Mutations in a minibinder against a STAS/SEC14 domain-containing protein

The target was a STAS/SEC14 domain-containing protein from Alphaproteobacteria.

Target sequence: MSMTFRIFPERGLVYVRYEGFADLDGTAEAFAAYAAHPDFRPGQRQLVDLSGVTGFDRDFVKLIRLQAQKAGEFGTGATQTLIVYYAPTAESREMAALIQRSWAHIPSVVTRVQETEAGTLEVLGEPERSFAELTKRPA

Starting binder sequence: DNNLNKRRLVKVIIKFDGKTDEFEVILVQEIVLPVLLSLKEIEEGFYGTPADDVTITKSGNSIRIKMKVAGKDIELILTIL

Co-folded model of the target and the binder:
Amino acid sequence: MSMTFRIFPERGLVYVRYEGFADLDGTAEAFAAYAAHPDFRPGQRQLVDLSGVTGFDRDFVKLIRLQAQKAGEFGTGATQTLIVYYAPTAESREMAALIQRSWAHIPSVVTRVQETEAGTLEVLGEPERSFAELTKRPA
Amino acid sequence: DNNLNKRRLVKVIIKFDGKTDEFEVILVQEIVLPVLLSLKEIEEGFYGTPADDVTITKSGNSIRIKMKVAGKDIELILTIL
């Protein structure tokens, strides 16, 4: 599984990147690691970089399990969470569209899909114009 | 109710094509119905078509959606344990 995350605690932001095949069991493990991380805080804005995805796990039961688990962390209604998916390819857009449905009825989560790095950062309110600029800085 | 934010163990049952699958998840009680509705959205997205014959029922600690997606009968049940 090639899913990584980096928390920017002073920004209230996490950068999540998928590389290769997005397997759902590995995604669930990575999400659990993020939720248990000492720098995790409710309401951290999520930058989800799907540009490296070459395919994703289409196991329906696993998808349901993963999204129910995420709803347990983000669906409290106490703090709003913005999730912005960077999805520049056809495969990444398909993955993002399916995942967005998992949030459709959960009012504490707002999702957006962007096709450029600059647009993604702009929606998140970040000053950088590329992810390379964002990730060169110390956490 | 002072238990609105209480995390509850919820059993999820999926009945599709003669098979029953189940698992458990921890959810805040107030979002159980929203989660069920969101799971319905995932199924429609997965099969690429809107659901037909949708019924939603509550019984005790259980919420159930019965529906037809792409000609197949699907039933989702969430039960607070």

All structures and outcomes here were predicted by computation, and none was measured experimentally.

The first round, G45W in the binder's first helix, left predicted affinity about the same. Gly45 had only grazed the target's Leu98 and Arg101, whereas tryptophan lay against both and reached Glu94, although binder Ser38 lost its packing against target Ser102. The starting design remained the template, the best design so far and the basis for the next mutation.

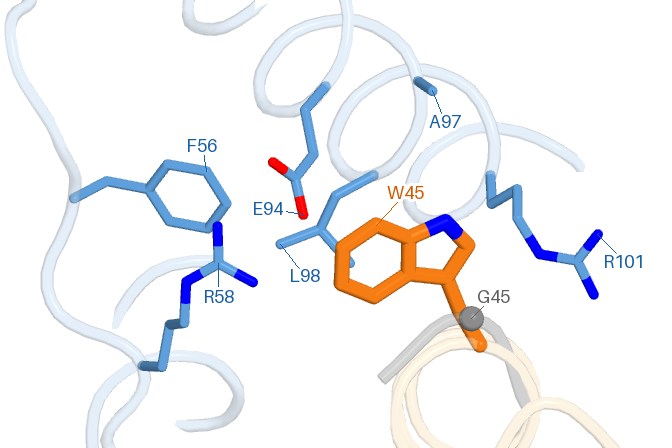
G45W, with the old side chain in gray, the new one in orange and target residues, including Glu94, Leu98 and Arg101, in blue. Only one of the repeated predictions is pictured each time, with dashes for its possible hydrogen bonds; some don't hold up in repeat predictions, and the text doesn't count them.

E30D, in the same helix, made no appreciable difference to predicted affinity and was not kept. Glu30 had merely brushed the target's loop residue Thr76, and the shorter aspartate found no lasting partner, so there was probably little to lose.

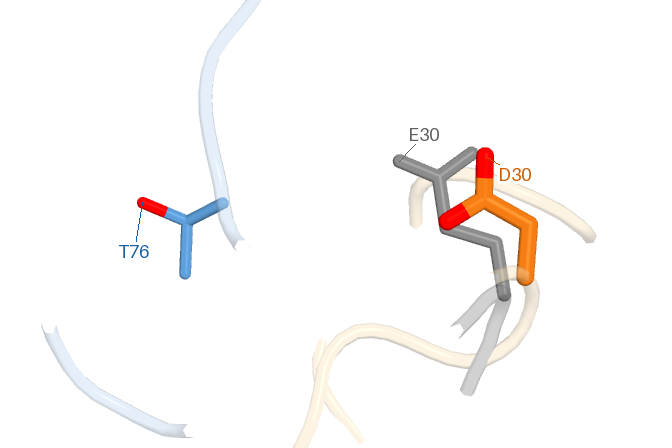
E30D beside target Thr76.

With S38K, midway along the helix, predicted affinity was far lower. Ser38 had sat against target Ser102 and hydrogen-bonded to the backbone of Ser102 and His105. The lysine variant could not be placed reliably on the target, perhaps because a long, charged side chain did not fit so near the backbone. Serine stayed.

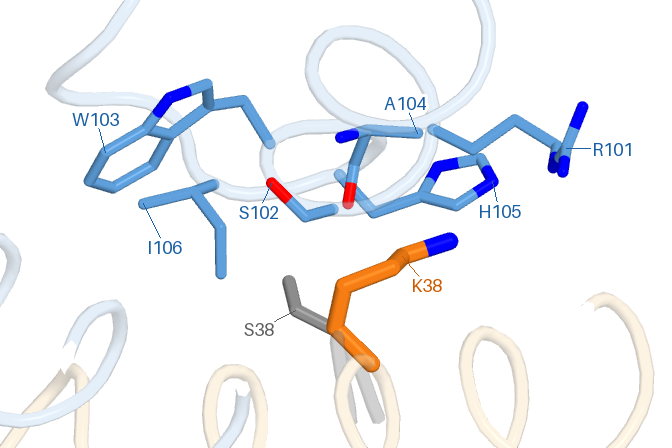
S38K with target Arg101, Ser102 and His105.

I14M, on the binder's first strand, was predicted to be neutral for affinity and was set aside. The flexible methionine kept isoleucine's contact with target Ile64 and added Val61. Elsewhere, binder Glu44 gained a salt bridge to target Arg101 while binder Ser38 lost a hydrogen bond, changes that may have offset each other.

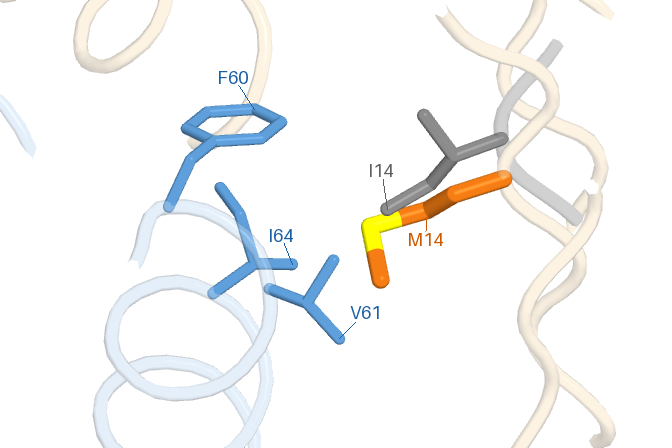
I14M near target Phe60, Val61 and Ile64.

Predicted affinity held steady with the helix mutation E41L. Glu41 had formed a salt bridge with target Arg101 and hydrogen bonds with Arg101 and His105, while leucine simply rested against both. Nonpolar contact apparently could substitute for those polar bonds. The template kept glutamate.

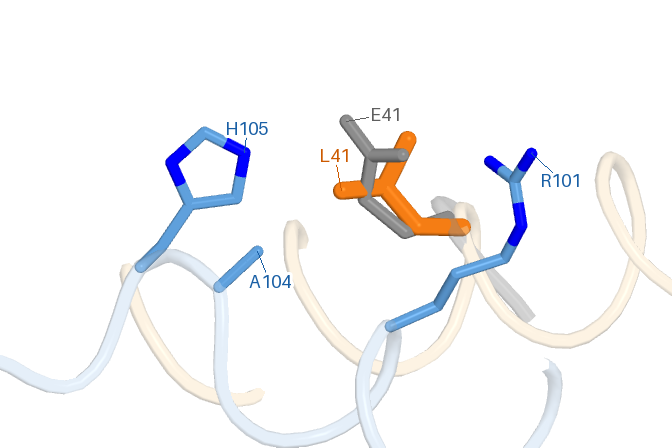
E41L with target Arg101 and His105.

P34T, earlier in the helix, was expected to reduce affinity and was dropped. The proline ring had leaned on target His105, and with threonine the binding arrangement became uncertain, leaving no contacts to explain the loss.

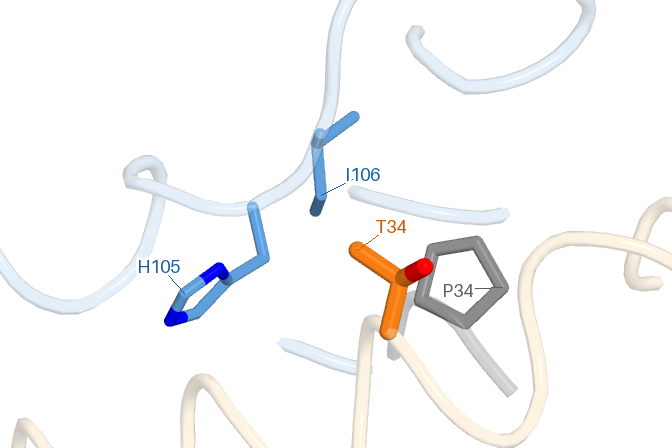
P34T next to target His105 and Ile106.

The next round, I31L, produced about the same predicted affinity. From the start of the helix, Ile31 had covered the target's Ala71 and Gly75, whereas leucine met only Gly75. A similarly sized hydrophobic side chain seemed sufficient, and the template was unchanged.

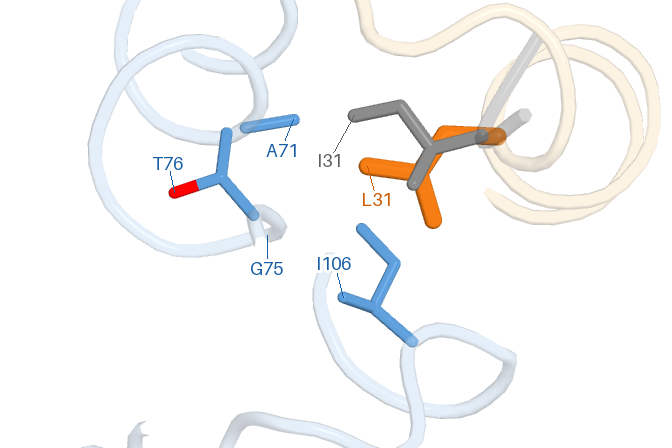
I31L alongside target Ala71 and Gly75.

For F46V, at the far end of the helix, predicted affinity was higher. Phenylalanine had contacted the target's Arg58 and Phe60, and the smaller valine met Leu98 instead. Binder Leu39 and Glu41 gained packing against target Gln67 and His105, respectively, and binder Glu44 formed a salt bridge with target Arg101, though binder Ser38 kept only its hydrogen bond to target Ser102. Removing the ring may have let the helix settle differently. This variant became the template.

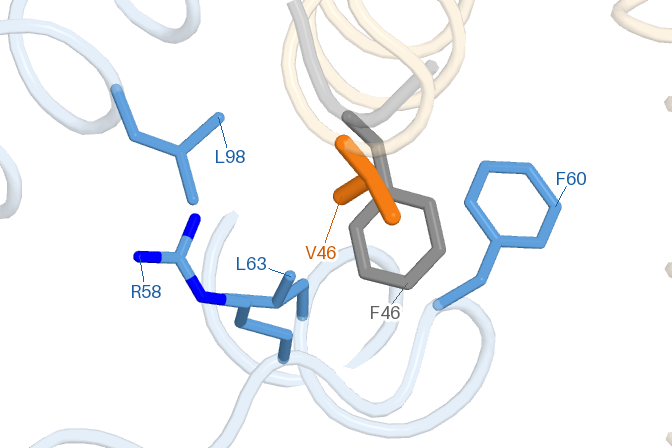
F46V among target Arg58, Phe60, Leu63 and Leu98.

S38F was expected to reduce affinity sharply and was discarded. It removed the hydroxyl that bonded to the backbone of target Ser102, and no dependable complex emerged. Together with the lysine result, this suggested a need for small size, the hydrogen bond, or both.

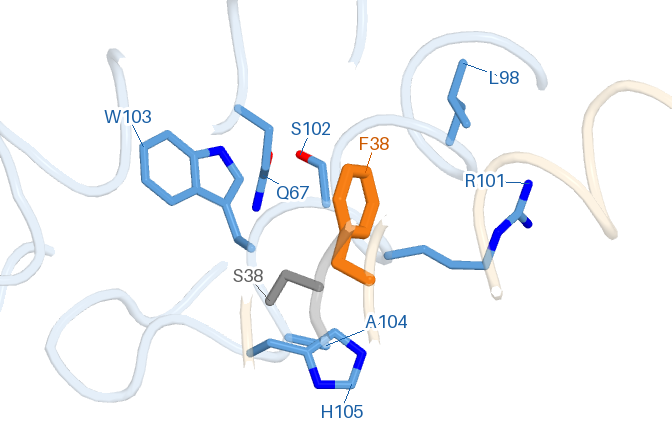
S38F with target Gln67, Ser102 and His105.

On the binder's second strand, F23Y gave a much lower predicted affinity. Phe23 had lain across Ile64, Arg65 and Ala68 of a target helix, but the tyrosine variant had no trustworthy placement. The added hydroxyl may have been crowded or buried without a partner. Phenylalanine was retained.

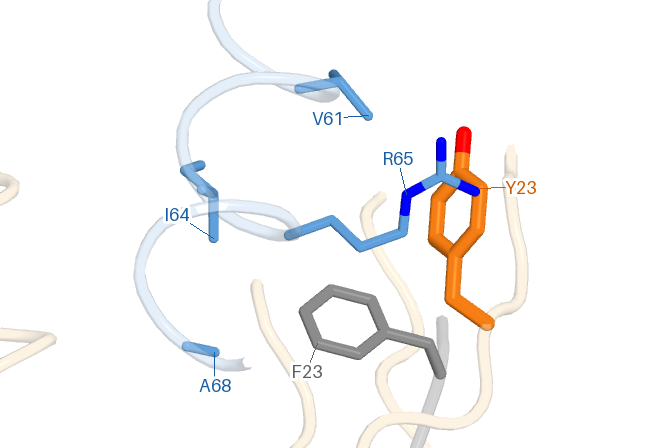
F23Y near target Val61, Ile64, Arg65 and Ala68.

P34R left predicted affinity essentially where it was. Arginine preserved proline's contact with target His105, hydrogen-bonded to that residue's backbone and extended to target Pro107. Proline was thus not the only workable residue here, but it stayed in the template.

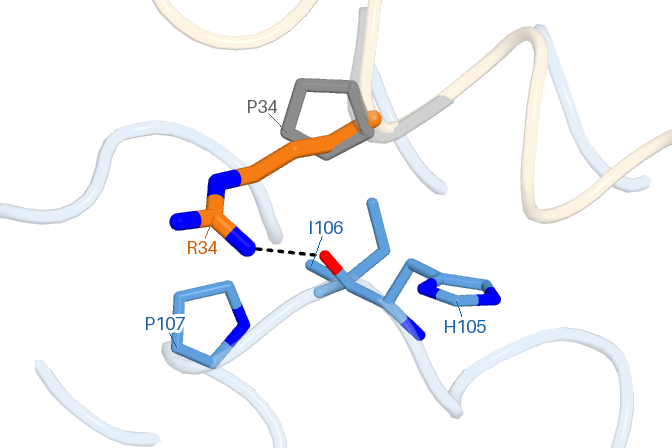
P34R beside target His105, Ile106 and Pro107.

L39A, in the middle of the helix, was expected to enhance affinity greatly. Leucine had touched the target's Ile64 and Gln67, and alanine kept only Ile64. Binder Phe16 and Val35 now reached target Val61 and Ala68, respectively, and binder Asp21 formed a salt bridge with target Arg65, while binder Phe23 and Leu76 lost contact with target Ile64 and Phe60. Leucine's bulk had plausibly kept neighboring residues from seating against the target helix. The mutation joined F46V in the template.

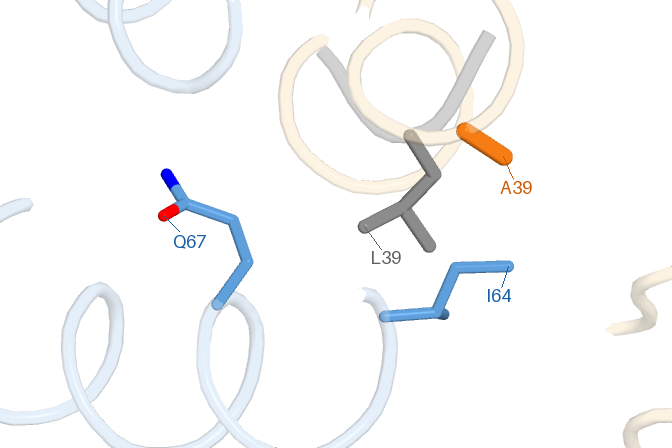
L39A with target Ile64 and Gln67.

Predicted affinity was lower with I31S, which was not carried forward. Serine scarcely reached target Ala71 and Gly75, which isoleucine had covered, and binder Ser38 moved its hydrogen bond from target Ser102 to Gln67. Since leucine had been tolerated, this patch of small target residues probably needed a sizable nonpolar partner.

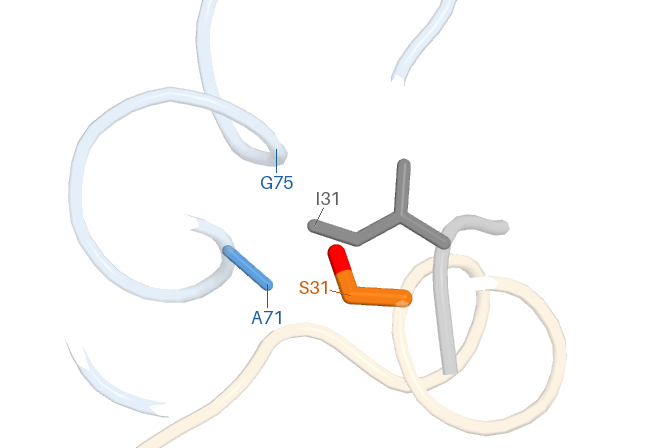
I31S next to target Ala71 and Gly75.

F16Y, on the first strand, had no clear effect on predicted affinity and was not adopted. Either ring contacted the target's Phe60 and Val61, suggesting that this site, unlike binder position 23, had room for a hydroxyl.

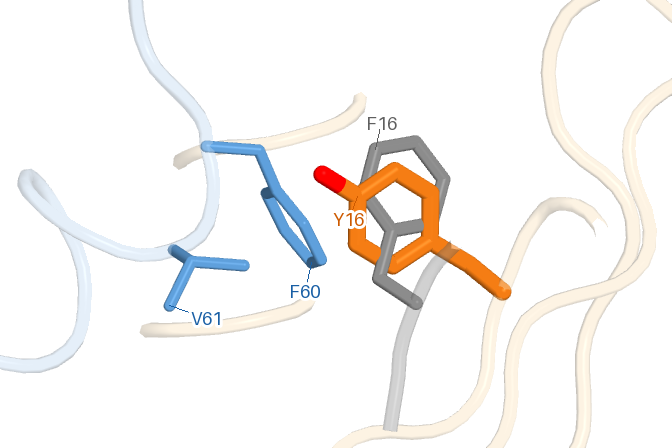
F16Y alongside target Phe60 and Val61.

In the round that tried P34H, predicted affinity was far lower. Histidine contacted target Ala71 and Ile106 instead of His105. Binder Leu27 and Ile31 both lost target Ala71, and Ile31 also lost target Gly75, so the rigid ring may have displaced its neighbors in a way that flexible arginine avoided. The template kept proline.

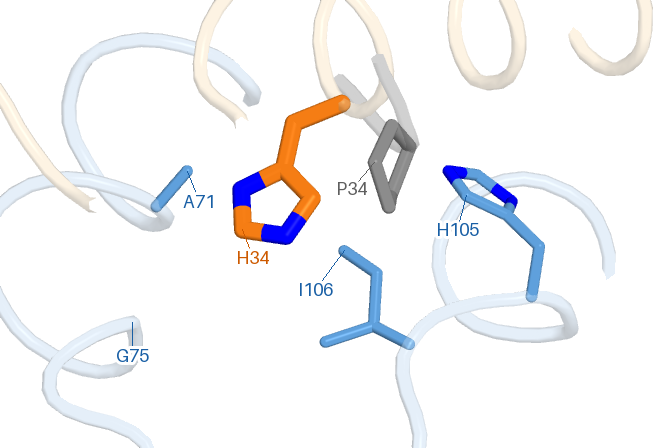
P34H among target Ala71, Gly75, His105 and Ile106.

V28L, on the second strand, was expected to leave affinity about unchanged. Leucine added target Gly75 to valine's contact with Thr76, but covering more of this loop seemed to matter little, and valine remained.

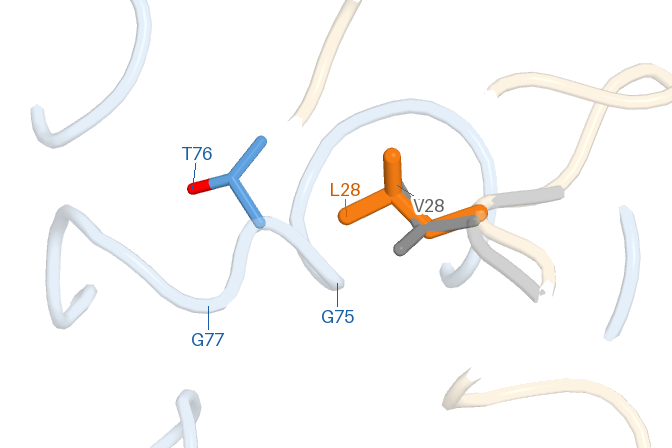
V28L near target Gly75, Thr76 and Gly77.

The helix mutation I42V lowered predicted affinity and was rejected. Ile42 had spanned the target's Phe60, Leu63, Ile64, Gln67 and Ser102, while valine reached only Leu63 and Ser102. One carbon fewer probably left this largely nonpolar pocket between target helices underfilled.

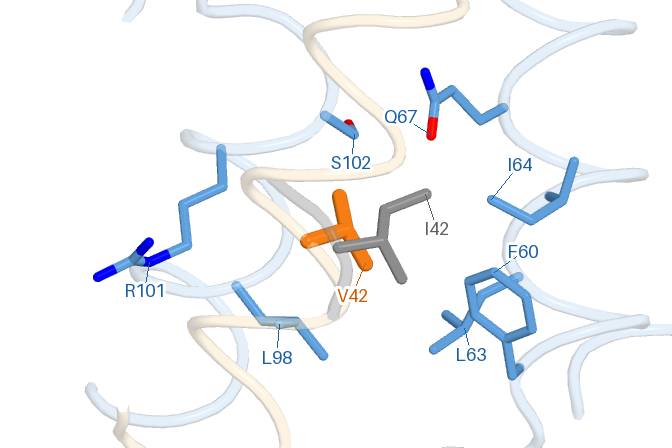
I42V with target Phe60, Leu63, Ile64, Gln67 and Ser102.

E43I, at the neighboring position, was expected to enhance affinity. Glutamate had rested on target Phe60, and isoleucine engaged both Phe60 and Ile64, a hydrophobic surface likely to suit it better than a carboxylate. Binder Phe23 regained target Ile64 and binder Val46 reached target Phe60, although binder Phe16 lost target Val61 and binder Asp21 lost its salt bridge. The mutation was kept.

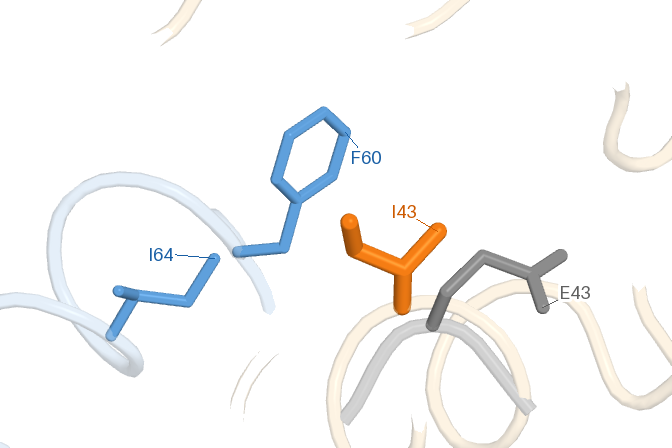
E43I beside target Phe60 and Ile64.

The best design overall combined F46V, L39A and E43I. Its predicted affinity was far higher than that of the starting design, and its interface was modeled with confidence.

Final binder sequence: DNNLNKRRLVKVIIKFDGKTDEFEVILVQEIVLPVLLSAKEIIEGVYGTPADDVTITKSGNSIRIKMKVAGKDIELILTIL

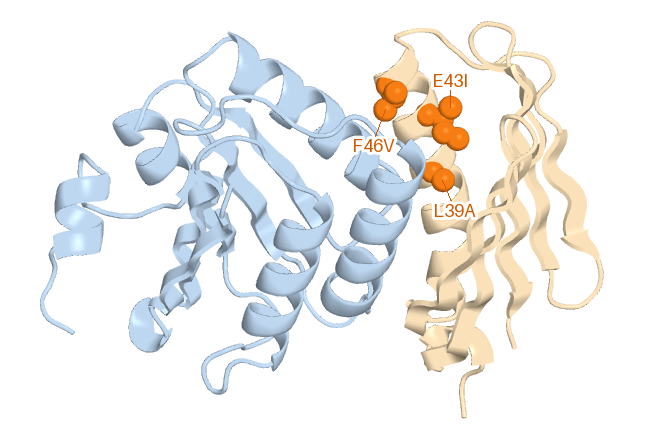
The whole final complex, with the target in pale blue, the binder in pale orange and the side chains that differ from the start as orange spheres.

Taken together, the predictions favored a close, mostly nonpolar fit around the target's Phe60 and Ile64. On the binder helix, that meant isoleucine rather than valine at 42, a hydrophobic side chain at 43, and smaller residues at 39 and 46, where alanine and valine outperformed leucine and phenylalanine. The binder's strands contributed phenylalanine at 23, an aromatic ring at 16, and isoleucine or methionine at 14. Elsewhere on the binder, the predictions favored isoleucine or leucine at 31 near target Gly75, serine at 38 against the backbone of target Ser102, and proline or arginine at 34 against target His105.

The binder changes they argued against were bulk at 38, tyrosine at 23, threonine or histidine at 34, and smaller side chains at 31 and 42. The salt bridge at 41 proved replaceable, and extra contacts from larger residues at 28 and 45 brought no predicted gain in affinity.